The target is a PPOX class F420-dependent oxidoreductase from Ktedonobacter sp., or possibly one domain of it.

Target sequence: MTNESANTKSKADNPFSYLDEYQFIRLTTFRKSGVAVPTTVWFGQDNGRLYVTTMNTAGKIKRIRNNGHVLLAPCDRTGQTILGKEIEAHAHLLSKSEFGQAHASLAAKYGEQFTAITARALPSTNMERVYFAIEPV

Starting minibinder sequence: MEKEIAKMAQEIQKKLDKLEDRVSASSEKAYQDLLHKADQGQELFYFAPAADPKLLDKLYKEFGEISERLDKLKKDIEEAERRERNQ

Structure prediction before any mutation:
């Protein structure tokens, strides 16, 4: 395996490094009208990029597909208490070949709680767990 | 129960999508509130342990309420559209 340290941003250069201490972010996506839609999500981090999982049918997937501009801030479980600065970022959907890396980052952070949730049988053949990445801007 | 909740969540998303471009200024706050509650409920459902019956019962009730409120909101939007046509 090649040494990936050459491809990793230093902590000083990573705008998301301050998020490592937090369990949740309030992720704001936008409707076509421009109206903000904040939701609270888990997130993993790897190589200066955040990873989030949801279902292909979730409304935030539609919003990100249309407009990848997002805002994020660390928050409590409810999203009502903001625990750190809000920053701009760009979200984009991942291809299936990228799902493994995204899954691993979340599993490393949340452990068996996360892997138990993702092992759950999906209730419909039209549902699929998907992942998206969030990049600094 | 999980299949029923998943079906409710999908129908709620369909209702939200159908109304999104029709929401007037007078109904925008109600629509946004329901959109937020639906997103939060979907995240709770997809990230909950599969065998938590208290959570599933709560989500079933909440999704039922959201669906009913969306039906009412649709009627409010249709009334606003009718008033605009009559002016």

All structures and outcomes here are computed rather than measured, so even the likely effects remain unverified.

## Trial 1: Q10E

Problem: What does Q10E do in the binder's first helix?

Solution: It is predicted to be beneficial. Q10 only brushes target T57, S124 and M127, and E10 brushes just the last two. Elsewhere, binder F47 gains contact with target I117. No salt bridge appears, and the local contacts do not explain the gain. Q10E is carried forward.

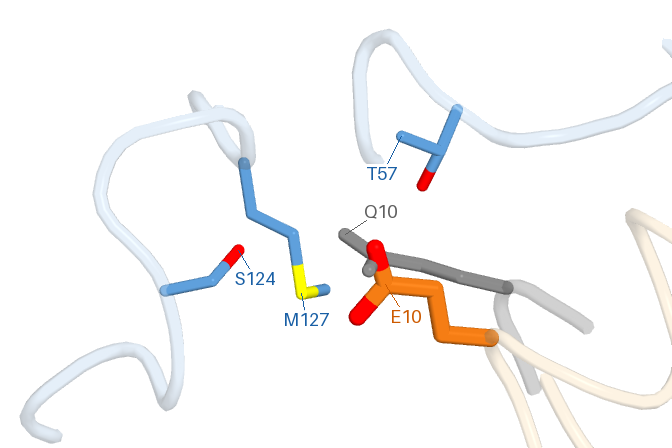
Q10E beside target T57, S124 and M127, with the old side chain gray, the new one orange and target residues blue. Dashes in these pictures mark polar contacts in a single prediction; the text follows the consensus of the predictions, so the two can differ.

## Trial 2: Q13Y and E28A

Problem: How does the binder fare with Q13Y in the first helix and E28A in the second?

Solution: It ranks far lower than the best design so far, and the model cannot place it reliably. Q13 originally grazes target T57 and G59, while E28 forms a salt bridge with target R31. Alanine cannot supply that charge, and tyrosine adds bulk, but either replacement could be responsible.

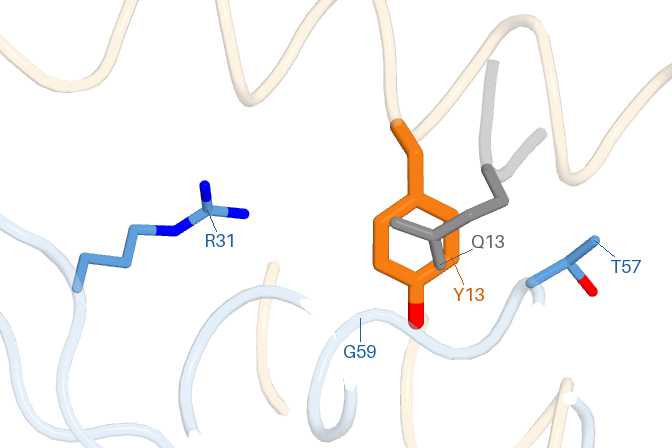
Q13Y with target R31, T57 and G59.

## Trial 3: E2S and A6L

Problem: What follows from E2S and A6L, near the start of the first helix?

Solution: The pair brings a large predicted loss and an uncertain binding position. Beforehand, E2 lightly touches target R120 and A6 rests against target P123. Leucine may be too large for that spot, though its effect cannot be separated from the serine's.

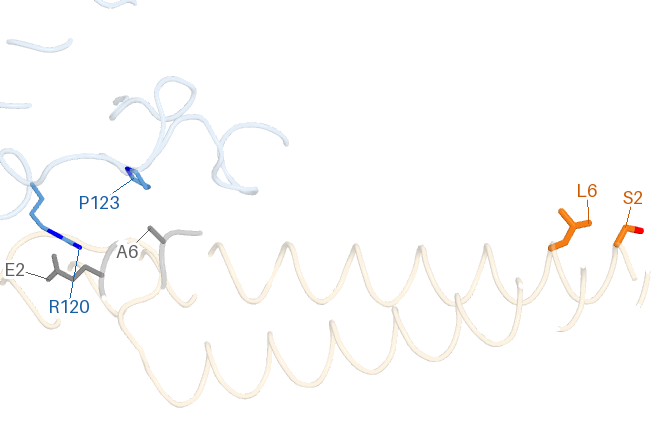
E2S and A6L laid onto the earlier pose, near target R120 and P123.

## Trial 4: D39S

Problem: What is the effect of D39S in the second helix?

Solution: The design ranks far worse. D39 lies against target T39 and forms a salt bridge with target R63, whereas the neutral serine only skims T39. The binder shifts, losing the bridges from its D17 and E20 to target K62 and the hydrogen bond from its Q32 to target R31. The aspartate probably helps hold the whole arrangement in place.

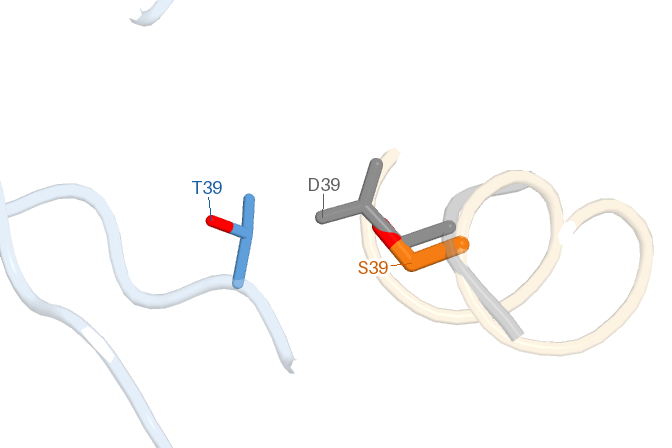
D39S near target T39, with the old binder laid onto the new pose.

## Trial 5: A48V

Problem: Does A48V, in the loop after the second helix, change the ranking?

Solution: It ranks far lower. Alanine and valine both make only glancing contact with target I117 and R120, so the contacts leave this loss unexplained.

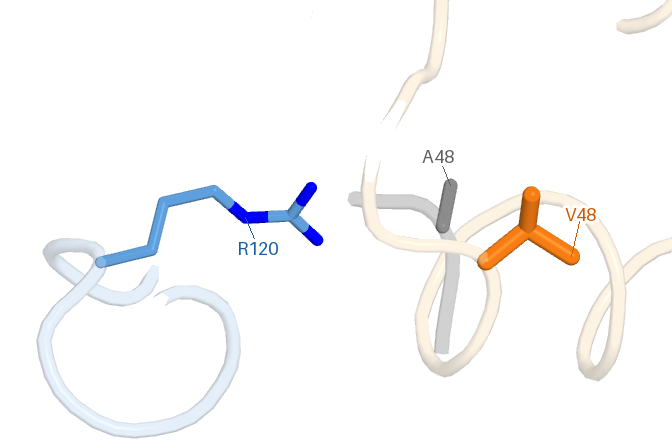
A48V beside target R120.

## Trial 6: Q32Y and F47L

Problem: What happens with Q32Y and F47L together in the second helix?

Solution: They are predicted to be very harmful, and no dependable complex emerges. Q32 normally hydrogen-bonds to target R31 and the backbone of A36 while touching V35. F47 nestles against target W42 and I117. Losing either the amide or the aromatic ring could account for the result.

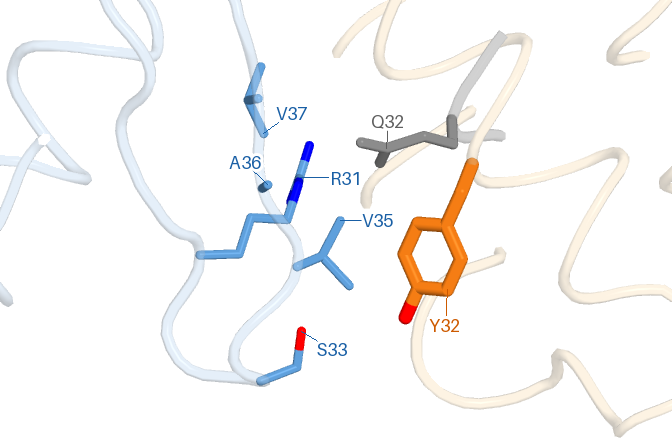
Q32Y with target R31, S33, V35, A36 and V37.

## Trial 7: D39P

Problem: How does D39P compare with the best design so far?

Solution: It ranks far worse, with no reliable placement. Like serine, proline lacks the charge to pair with target R63, and it may also distort the binder's helix.

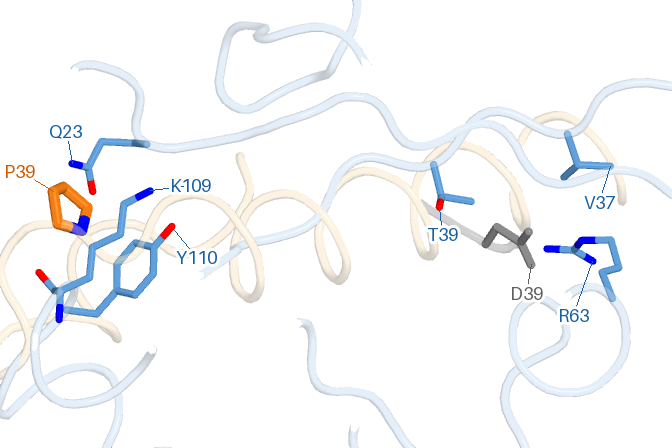
D39P laid onto the earlier pose, with target Q23, V37, T39, R63, K109 and Y110.

## Trial 8: L35N and E68K

Problem: What comes of L35N in the second helix with E68K in the third?

Solution: The result is a large predicted loss, and the binder's position becomes uncertain. L35 sits against target R31 and V37, while E68 has no lasting target contact. A polar asparagine in place of the hydrophobic leucine is the likelier cause, but the pair does not isolate it.

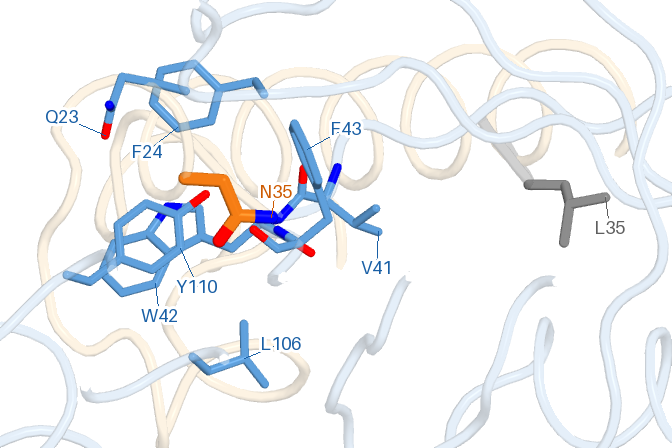
L35N laid onto the earlier pose, with target Q23, F24, V41, W42, F43, L106 and Y110.

## Trial 9: Y46A and F47W

Problem: What do Y46A and F47W do at the end of the second helix?

Solution: Together they rank higher. Y46 touches target M55, while A46 meets both T54 and M55 and hydrogen-bonds through its backbone to target R129. W47 keeps the phenylalanine's contacts with target W42 and I117 and adds T53, L106, Y110, Q113 and F114.

Elsewhere, binder E10 settles against target T57, and binder Q13 and Q40 hydrogen-bond to the backbones of target G59 and T40, respectively. The larger ring plausibly fills a mostly hydrophobic pocket while alanine lets the helix approach, though neither replacement is tested alone. Both are carried forward.

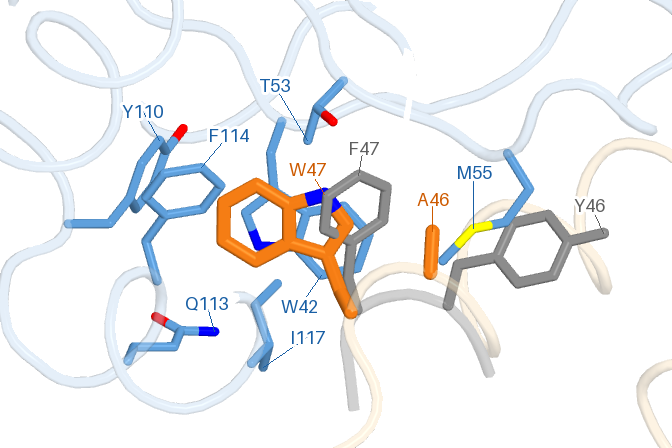
Y46A and F47W with target W42, T53, M55, Y110, Q113, F114 and I117.

## Trial 10: D39S

Problem: With A46 and W47 in the binder, what does D39S do?

Solution: It is again predicted to be strongly deleterious. The salt bridge with target R63 gives way to faint contacts with V37, T39 and R63. Binder Q42 and E43 lose their packing against target T57 and K60, and the backbone of binder F45 loses its hydrogen bond to target R120. The better-filled pocket apparently cannot compensate.

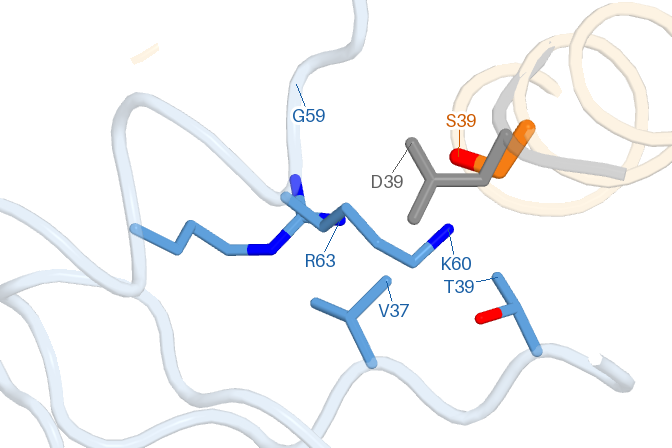
D39S with target V37, T39, G59, K60 and R63.

## Trial 11: D17Q

Problem: Where does D17Q, in the first helix, leave the design?

Solution: It ranks lower. Glutamine still touches target K62 but cannot form the aspartate's salt bridge. Binder E20 also loses its bridge to K62 and its packing against target R31, and binder Q13 loses its hydrogen bond to target G59. The charge seems to steady neighboring contacts.

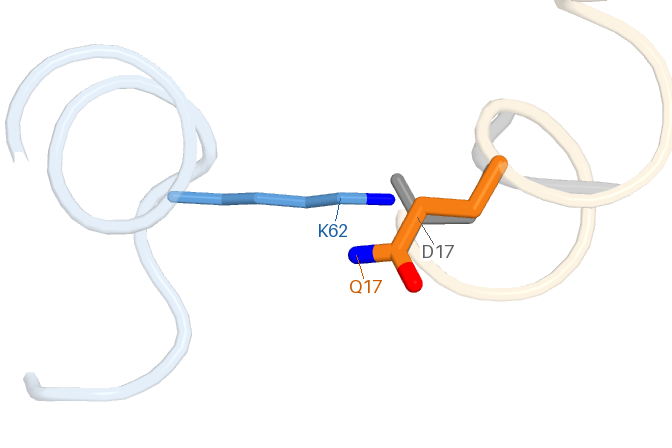
D17Q beside target K62.

## Trial 12: E20R and Q32E

Problem: How do E20R in the first helix and Q32E in the second fare?

Solution: The design ranks far worse. E20 forms salt bridges with target R31 and K62, whereas arginine merely grazes R31. E32 keeps contact with target V35 and turns the hydrogen bond to R31 into a salt bridge, but loses the bond to the A36 backbone. Charge repulsion at R20 and the loss of the amide donor at position 32 may each contribute.

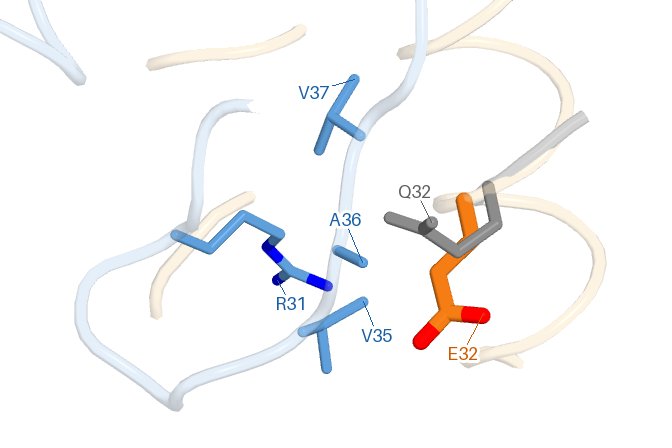
Q32E with target R31, V35, A36 and V37.

## Trial 13: E28I and L44E

Problem: What is the outcome of E28I and L44E, both in the second helix?

Solution: A large loss is predicted. I28 trades the salt bridge with target R31 for a slight touch on V35, and E44 gives up the leucine's marginal contact with target W42.

The first helix changes partners too. Its E2, D17 and E20 gain contacts with target P123, R31 and S33, respectively, while its A6, E10 and Q13 lose theirs with target P123, T57 and G59. As in trial 2, removing E28 accompanies a loss, but the second replacement prevents firm attribution.

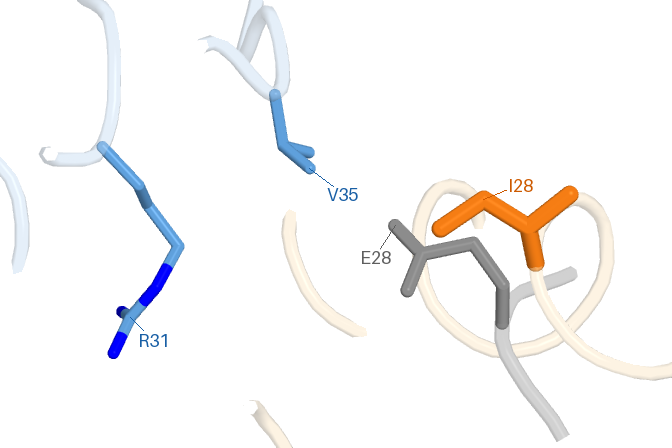
E28I with target R31 and V35.

## Trial 14: E20I

Problem: What does E20I do on its own?

Solution: It ranks far lower, and the model finds no trustworthy placement. Isoleucine cannot reproduce the salt bridges to target R31 and K62. Together with the arginine variant, this suggests that the position needs a negative charge.

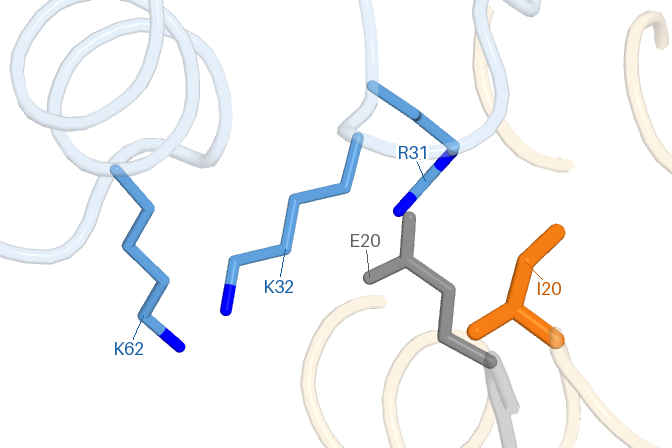
E20I with target R31, K32 and K62.

## Trial 15: Q32Y

Problem: How does Q32Y fare as a single replacement?

Solution: It is predicted to be very harmful, leaving the complex uncertain. Tyrosine probably cannot fit beside target V35 while reproducing the hydrogen bonds to R31 and the A36 backbone. It could therefore suffice to explain trial 6, leaving the effect of F47L unknown.

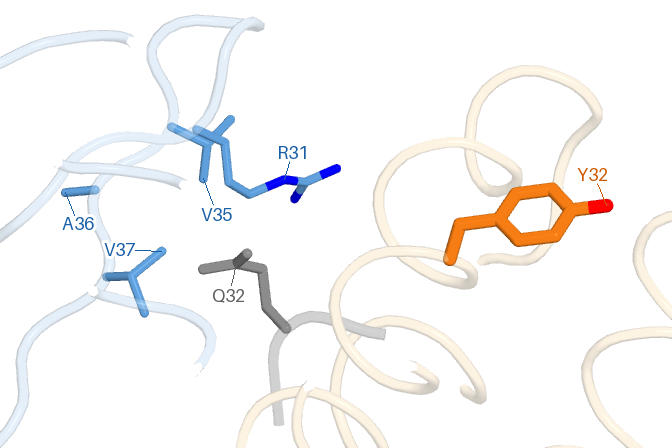
Q32Y laid onto the earlier pose, with target R31, V35, A36 and V37.

## Trial 16: E43H

Problem: What results from E43H in the second helix?

Solution: The design ranks far worse. E43 lies against target V41 and K60, hydrogen-bonds to T54 and forms a salt bridge with K60. Histidine instead meets target F24, T40, W42 and R77, bonding to the R77 backbone. Binder A6 and E10 lose contact with target M127 and T57, and binder E20 loses its bridge to target R31. The glutamate appears to anchor the binder in a way these new contacts cannot.

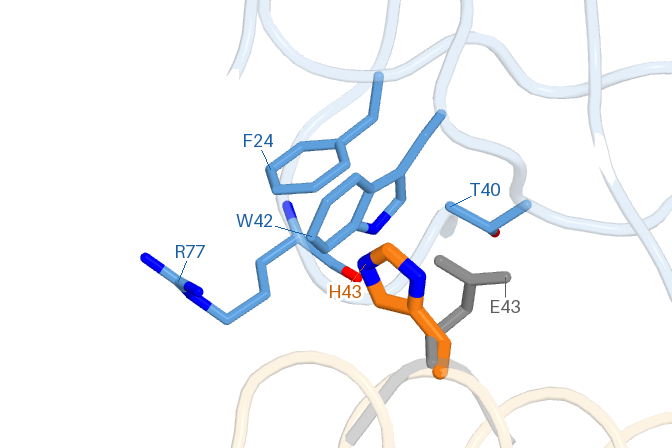
E43H with target F24, T40, W42 and R77, with the old binder laid onto the new pose.

## The best design

The best design comes from trial 9 and carries Q10E, Y46A and F47W. It ranks far higher than the start, and its interface is predicted with confidence.

Final sequence: MEKEIAKMAEEIQKKLDKLEDRVSASSEKAYQDLLHKADQGQELFAWAPAADPKLLDKLYKEFGEISERLDKLKKDIEEAERRERNQ

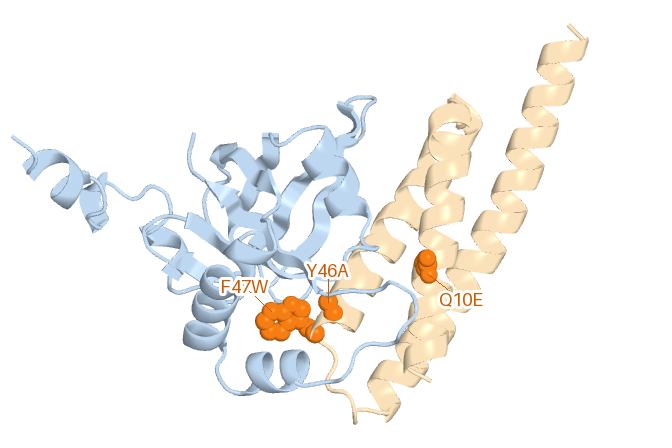
The final complex, with the target pale blue, the binder pale orange and the changed side chains as orange spheres.

## What the target wants

The predictions favor acidic binder residues facing the target's basic ones: D17 at K62, E20 at R31 and K62, D39 at R63 and E43 at K60. Binder E28, paired with target R31, probably belongs with them, though it is never replaced alone.

They also favor a large aromatic at binder position 47, in the pocket lined by target W42, L106, Y110, F114 and I117, combined with a small residue at binder position 46. Glutamine suits binder position 32, where it reaches target R31 and the A36 backbone. Glutamate is preferred to glutamine at binder position 10, for unclear reasons.

The changes to avoid in the binder are removing those acidic charges, placing tyrosine at position 32 and placing valine at position 48. On weaker evidence from paired replacements, the predictions favor keeping position 6 small and position 35 hydrophobic.